A methionine sits in a loop just past the end of a strand, with a glutamine close by and a cluster of greasy side chains beyond it. This site belongs to a type I restriction modification DNA specificity domain-containing protein from Gammaproteobacteria, here paired with a 64-residue minibinder. Every statement about binding below, like every structure, comes from computation rather than experiment.

Target sequence: MVDNGVPYIQATHIKNGRVNFDDGYFVTKSWSNKKHKSILMAGDVLIVQTGAGTGDIGLVTEFEQGYNCHALIILQPMGEVIDGSYLSLILRSAYGQSVLYSIRTGGMHPHLNCSEVKFVKIPVPSLEEQRAIYDFVLKINDVYSRLMDVTTKQIALMQERRTALISAAVTGKIDLRGWTQPAEEAAE

Starting binder: MSRELAELVAELNRLAREDDGDPEDERRLQEEIREAALRLGGRLLFFIRSDDDGDWQYEPNFFP

In silico complex, binder last:
């Protein structure tokens, strides 16, 4: 198997609560091992530390385990107390985003640092309740995704119907007064 | 933060700044900090780390 190296995750790869490694750079395994402090483990939660996406949250899954990253805050959860999936959910919530925004520094070039993020207060129910909350949000997101798909299809059908009705009206109107050209178009 | 926990966190951060530090030593210290927090009635939620200001550092988040 050709070794493409270790994916090197940057702020631009943090999208929609996940790590999406597209068009990214690779580092060698040797280099990555020397930079072990930024090696990602499943369940870690990433926070974009600076730039336009400051405060964006990404959950590291089994798929991204062992990847390396550049200039991201890494939250390493103690799984006996808080689940990484739940932690990412809370930090992406309106509450979590508000707290992260309140501790940002810099105007045009916002920045978050570990010394401020360490004081973030979040609700920590039992692990059972954390899982139930996460599962509920997943279910709700799936339901709304399916509803959005159906709605998008209905809108497309309504647009097609509207186009057909307009065409029929125009053709009936125009055809009565100006339609005689199909044979001429075929000769051309 | 108790004196014991503060000293363990300081040691972890000293190791984190070493270029040739052994990752197993860091992992071991993290476990010691977790165990100390539980003994002292606190709850360690997560460690935070990043290359902040050019230095890697670990910051514990405790839930009382």
């Amino acid at each position: 198997m050709v070794d493409n190296g270790v994916p090197y995750i940057q702020a631009t790869h943090i999208k929609n609560g996940r790590v999406n490694f597209d068009d990214g750079y690779f580092v060698t395994k040797s280099w990555s091992n020397k930079k072990h402090k930024s090696i990602l483990m499943a369940g870690d939660v990433l926070i974009v530390q600076t730039g336009a996406g400051t405060g964006d949250i990404g959950l590291v899954t089994e798929f991204e385990q062992g990847y390396n990253c550049h200039a991201l805050i890494i939250l390493q959860p103690m799984g006996e107390v808080i689940d990484g999936s739940y932690l990412s959910l809370i930090l992406r919530s309106a509450y979590g985003q508000s707290v992260l925004y309140s501790i940002r520094t810099g105007g045009m070039h916002p920045h978050l640092n570990c010394s401020e993020v360490k004081f973030v207060k979040i609700p920590v129910p039992s692990l059972e309740e954390q899982r139930a909350i996460y599962d509920f949000v997943l279910k709700i997101n799936d339901v709304y995704s399916r509803l959005m798909d159906v709605t998008t299809k209905q809108i497309a059908l309504m647009q097609e119907r509207r186009t057909a009705l307009i065409s029929a009206a125009v053709t009936g109107k125009i055809d009565l007064r100006g339609w005689t050209q199909p044979a001429e178009e075929a000769a051309e | 933060m108790s004196r014991e926990l503060a000293e363990l966190v300081a040691e972890l951060n000293r190791l984190a700044r070493e270029d040739d530090g052994d990752p197993e030593d860091e992992r071991r210290l993290q476990e010691e900090i977790r165990e100390a927090a539980l003994r002292l009635g606190g709850r360690l939620l997560f460690f935070i780390r990043s290359d902040d200001d050019g230095d890697w550092q670990y910051e514990p988040n405790f839930f009382p």

All changes are made in the binder, and each variant is compared with the parent, the best design so far.

## Variant 1

Problem: What happens when Gln30 to Thr, in helix 2, joins Phe47 to Thr, in strand 1?

Solution: The pair is expected to reduce affinity. Thr30 loses the hydrogen bond to target Gln76. Thr47 keeps its backbone pairing with Gln76 but no longer covers target Met78. Either shortened side chain could be responsible.

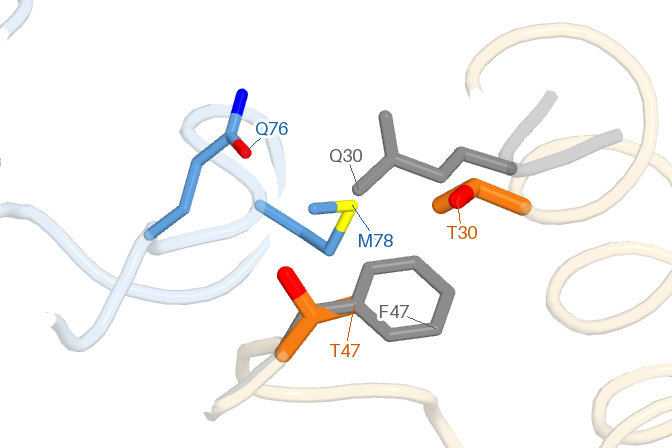
Gln30 to Thr and Phe47 to Thr near target Gln76 and Met78, with old side chains gray, new ones orange and target residues blue. In every panel, a dashed line is a polar contact in that particular model; some don't hold up in repeat predictions, and the text doesn't count them.

## Variant 2

Problem: How does strand 1 take Leu44 to Phe with Leu45 to Ala?

Solution: Predicted affinity falls. Phe44 rests on target Met78 as leucine did. Ala45 keeps its backbone bond to Met78 but trades target Val124 for Ile82. Binder Phe63 gains packing, apparently too little to compensate.

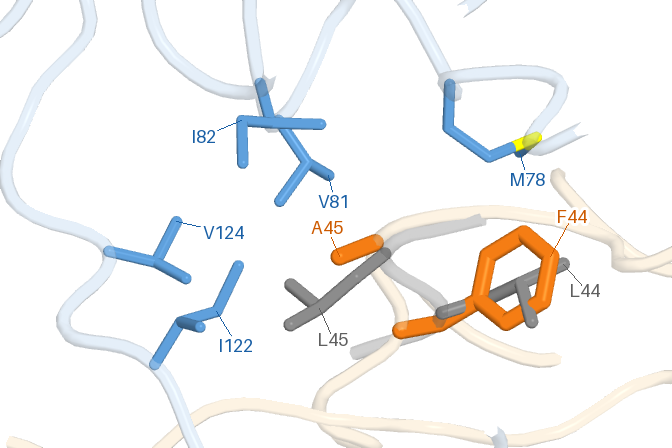
Leu44 to Phe and Leu45 to Ala near target Met78, Ile82 and Val124.

## Variant 3

Problem: What does Gln30 to Asn do alone?

Solution: It is expected to reduce affinity. Asparagine offers the same amide on a shorter arm and only grazes target Gln76, suggesting that the hydrogen bond needs glutamine's reach.

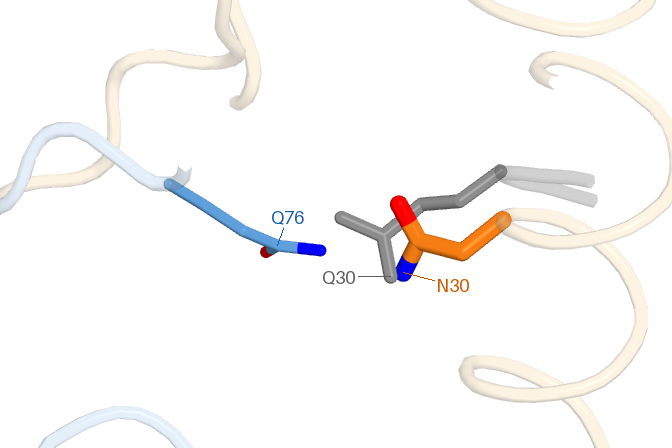
Gln30 to Asn beside target Gln76.

## Variant 4

Problem: What follows from adding a hydroxyl, Phe47 to Tyr?

Solution: Weaker binding is predicted. Tyr47 retains the backbone pairing and the contact with target Met78, and also leans on target Gln76. These contacts do not explain the decline.

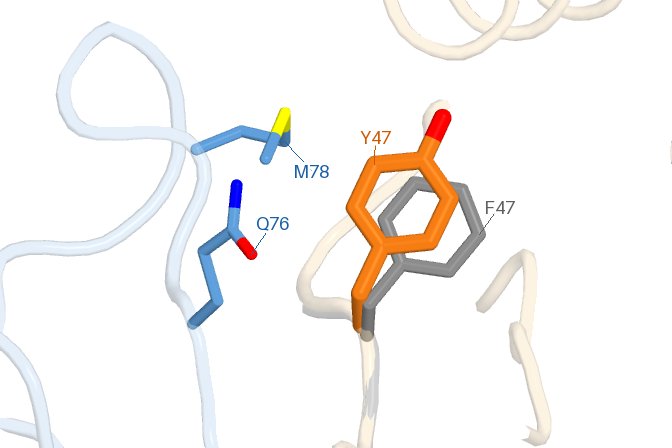
Phe47 to Tyr with target Gln76 and Met78.

## Variant 5

Problem: How does Leu44 to Tyr fare alongside Glu59 to Leu, in strand 2?

Solution: Together they are expected to reduce affinity. Tyr44 merely brushes target Met78. Leu59 still touches target Lys118 but, being uncharged, forfeits the salt bridge, and it leaves target Cys114. Binder Ala16 and Asn61 also lose hydrogen bonds, so the cause may be spread out.

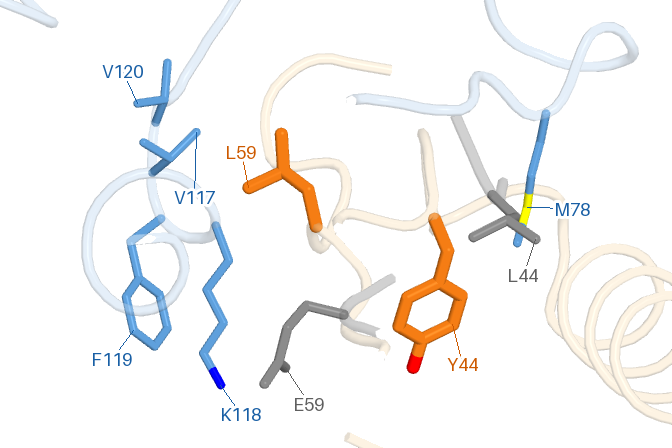
Leu44 to Tyr and Glu59 to Leu near target Met78 and Lys118, with the old binder laid onto the new pose.

## Variant 6

Problem: What if two charges become hydrophobic, Arg49 to Phe in strand 1 and Glu59 to Ile?

Solution: Expected affinity drops. Arg49 hydrogen-bonds to target Gln76 and the backbone of target Lys37 and Ile39, and forms a salt bridge with target Asp44. Phenylalanine packs nearby but supplies none of these bonds. Ile59 gives up the salt bridge to target Lys118.

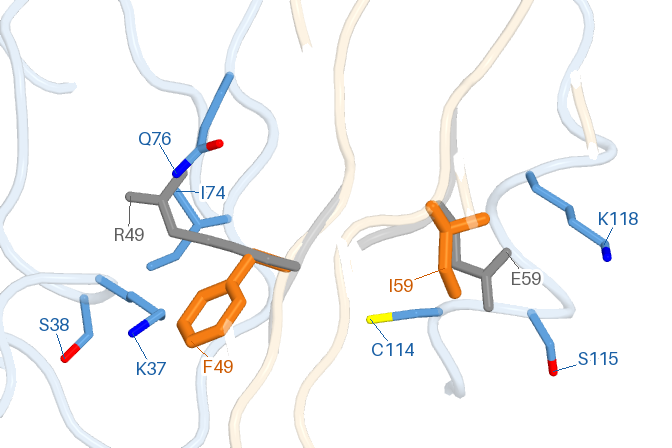
Arg49 to Phe and Glu59 to Ile near target Lys37, Gln76 and Lys118.

## Variant 7

Problem: What does Arg49 to Phe do with Glu59 left in place?

Solution: This change alone is expected to reduce affinity. The ring lies against target Lys37, Ser38, Ile74 and Gln76, and backbone pairing with Ile74 survives. Packing seems a poor substitute for arginine's hydrogen bond donors.

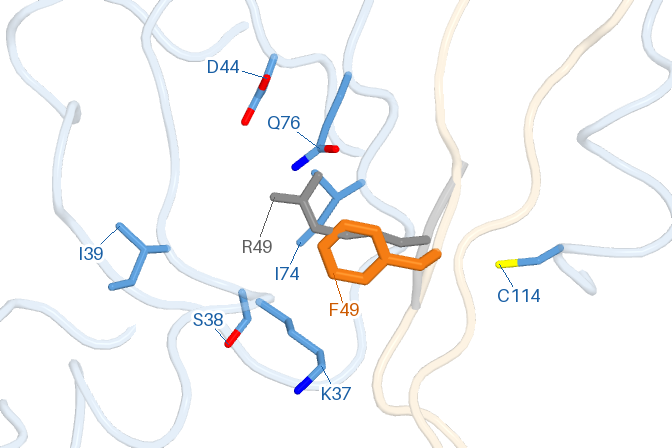
Arg49 to Phe among target Lys37, Ser38, Ile74 and Gln76.

## Variant 8

Problem: What comes of Phe46 to Met, in strand 1?

Solution: The change is expected to enhance affinity, and this variant becomes the parent. Met46 meets target Leu75 and Leu87, just as the ring did. Binder Leu45, Phe47 and Glu59 gain packing on target Ile82, Gln76 and Ser115 respectively, although Arg49 loses its salt bridge. A flexible side chain may let the strand settle more snugly.

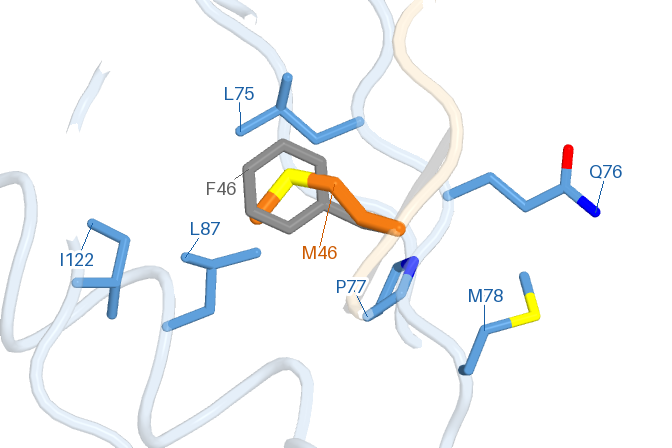
Phe46 to Met beside target Leu75 and Leu87.

## Variant 9

Problem: What is the effect of Arg43 to Pro, at the start of strand 1?

Solution: Binding is predicted to weaken. Arginine's long arm lies on target Val81, whereas proline makes no lasting contact and may also constrain the strand. The salt bridge from binder Arg49 to target Asp44 returns without rescuing the variant.

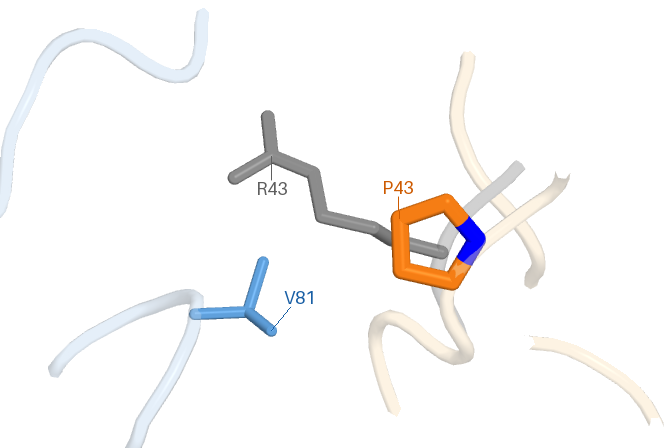
Arg43 to Pro near target Val81.

## Variant 10

Problem: How do Glu26 to Ala, in helix 2, and Leu44 to Met work together?

Solution: They are expected to reduce affinity. Ala26 cannot form the salt bridge to target Lys37. Met44 stays on target Met78, but binder Leu45 slips off target Ile82. The missing charge is a plausible cause, though not an isolated one.

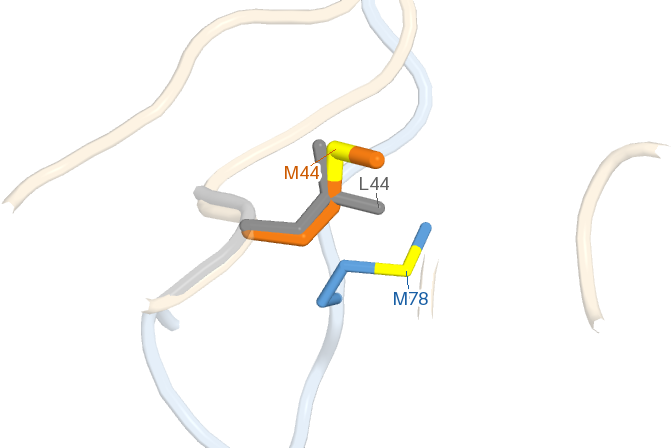
Leu44 to Met against target Met78.

## Variant 11

Problem: What happens with a polar ring, Arg49 to His?

Solution: Computed affinity declines. Histidine preserves hydrogen bonds to target Gln76 and the Lys37 backbone but misses the backbone of target Ile39, probably for lack of reach. Binder Gln30 also loses its bond to Gln76.

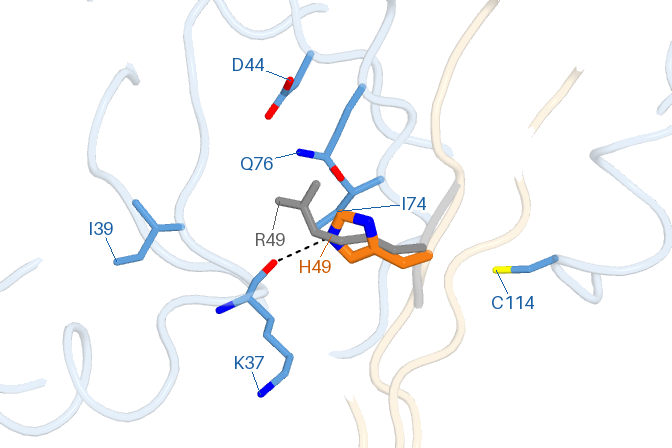
Arg49 to His near target Lys37, Ile39 and Gln76.

## Variant 12

Problem: What does extra bulk do in helix 1, with Ala16 to Leu?

Solution: It is expected to reduce affinity. Leu16 repeats alanine's packing and backbone hydrogen bond with target Lys37, but the salt bridge from binder Glu26 to that lysine disappears. The larger side chain may disturb their alignment.

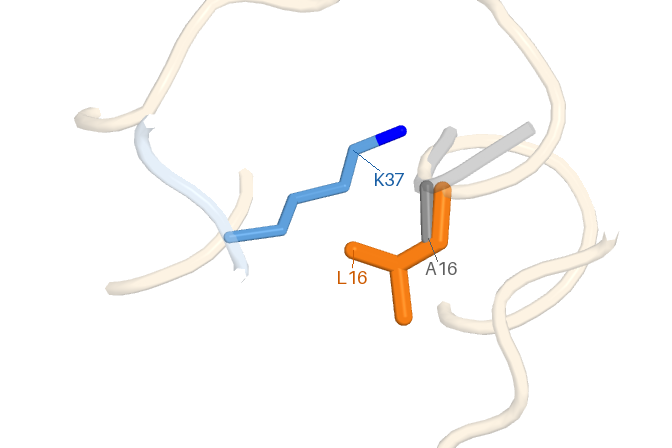
Ala16 to Leu beside target Lys37.

## Variant 13

Problem: How does the binder respond to Pro23 to Leu, in helix 2, plus Ile48 to Phe, in strand 1?

Solution: The prediction is lower affinity. Leu23 still touches target His36, and Phe48 meets the same target residues as isoleucine: Leu75, Cys114, Val117 and Lys118. The contacts leave the result unexplained.

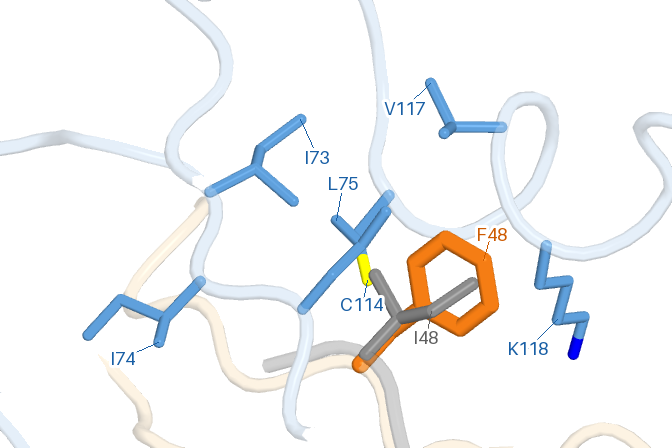
Ile48 to Phe among target Leu75, Cys114, Val117 and Lys118.

## Variant 14

Problem: What results from Leu45 to Arg with Glu59 to Ile?

Solution: This pair is expected to reduce affinity sharply. Arg45 gains a hydrogen bond to the backbone of target Val120 but brings a charge beside hydrophobic Ile82 and Val124. Ile59 loses target Cys114, Ser115 and the Lys118 salt bridge, while binder Glu26 loses its own salt bridge. Poorly matched chemistry at both changed positions may add up.

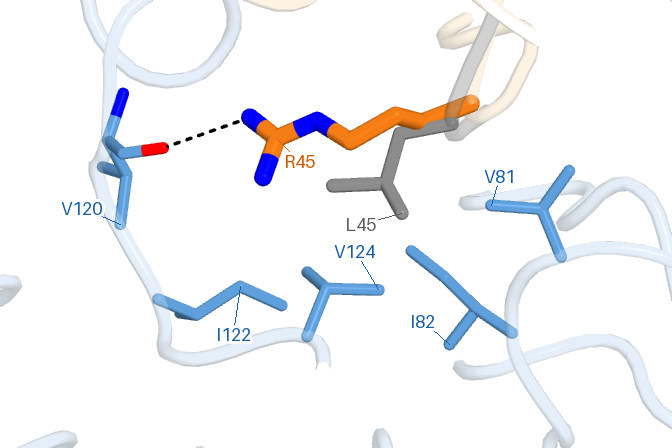
Leu45 to Arg near target Ile82, Val120 and Val124.

## Variant 15

Problem: What about Ile48 to Ala together with Asp55 to Arg, in strand 2?

Solution: The combination is expected to enhance affinity and becomes the parent. Ala48 only skims target Ile74, Leu75 and Cys114, where isoleucine packed against Leu75, Cys114, Val117 and Lys118. Position 55 has no stable target contact before or after. Relief of crowding or the altered charge might help, but the contacts do not account for the gain, and neither change can claim it alone.

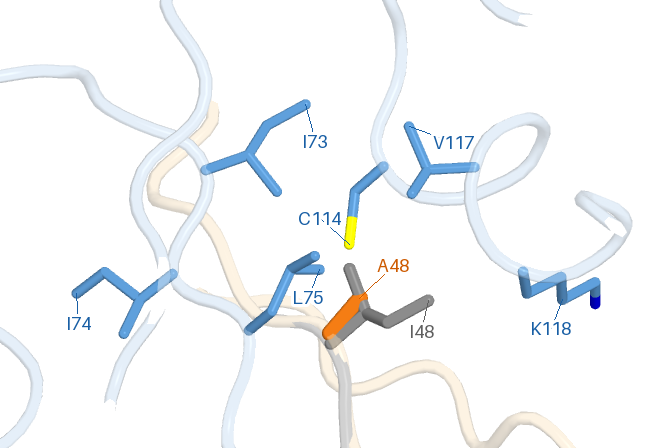
Ile48 to Ala near target Ile74, Leu75 and Cys114.

## Variant 16

Problem: How does a branched side chain, Arg49 to Ile, fare in this parent?

Solution: A large loss of affinity is predicted. Ile49 touches only target Cys114. The hydrogen bonds to target Lys37, Ile39 and Gln76 vanish, as does the backbone pairing with Ile74 that phenylalanine and histidine preserved, suggesting that the strand has shifted.

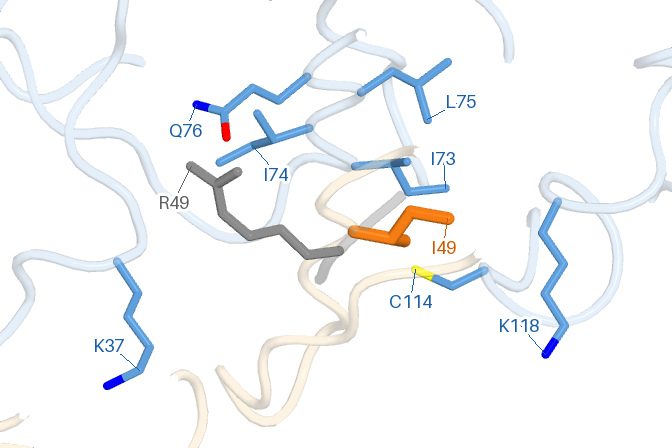
Arg49 to Ile with target Lys37, Ile74, Gln76 and Cys114.

## What the predictions favor

The best design is variant 15, carrying Phe46 to Met, Ile48 to Ala and Asp55 to Arg. It is expected to bind far more strongly than the start, and its interface is modelled with confidence.

Final binder: MSRELAELVAELNRLAREDDGDPEDERRLQEEIREAALRLGGRLLMFARSDDDGRWQYEPNFFP

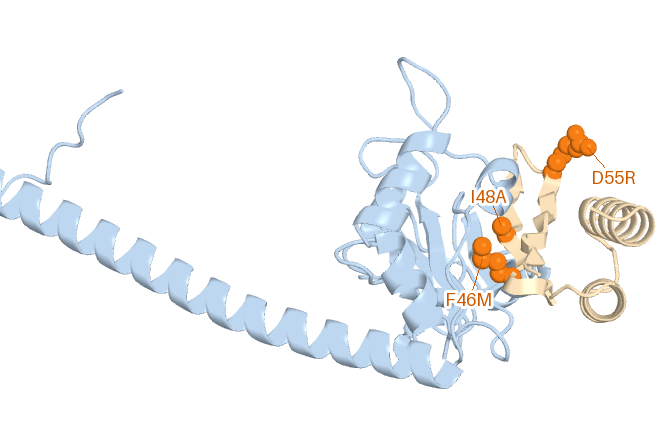
The whole final complex, with the target pale blue, the binder pale orange and the changed side chains as orange spheres.

The predictions favor a binder strand whose positions 45, 47 and 49 pair with the backbone of target Met78, Gln76 and Ile74. Position 49 prefers arginine, a long donor that reaches the target's Lys37 and Ile39 backbone. Hydrophobic side chains suit the neighboring surface: leucine at 44 on target Met78, leucine at 45 on Ile82, Ile122 and Val124, and flexible methionine at 46 on Leu75 and Leu87. Alanine serves at 48, at least alongside Arg55.

Around this strand, the models favor keeping binder Glu26 and Glu59 opposite target Lys37 and Lys118, though neither was changed alone. They argue against replacing Arg49, adding bulk at 16, shortening Gln30, and placing proline at 43 or tyrosine at 47. Charge at 45 is also suspect, on the evidence of a paired change.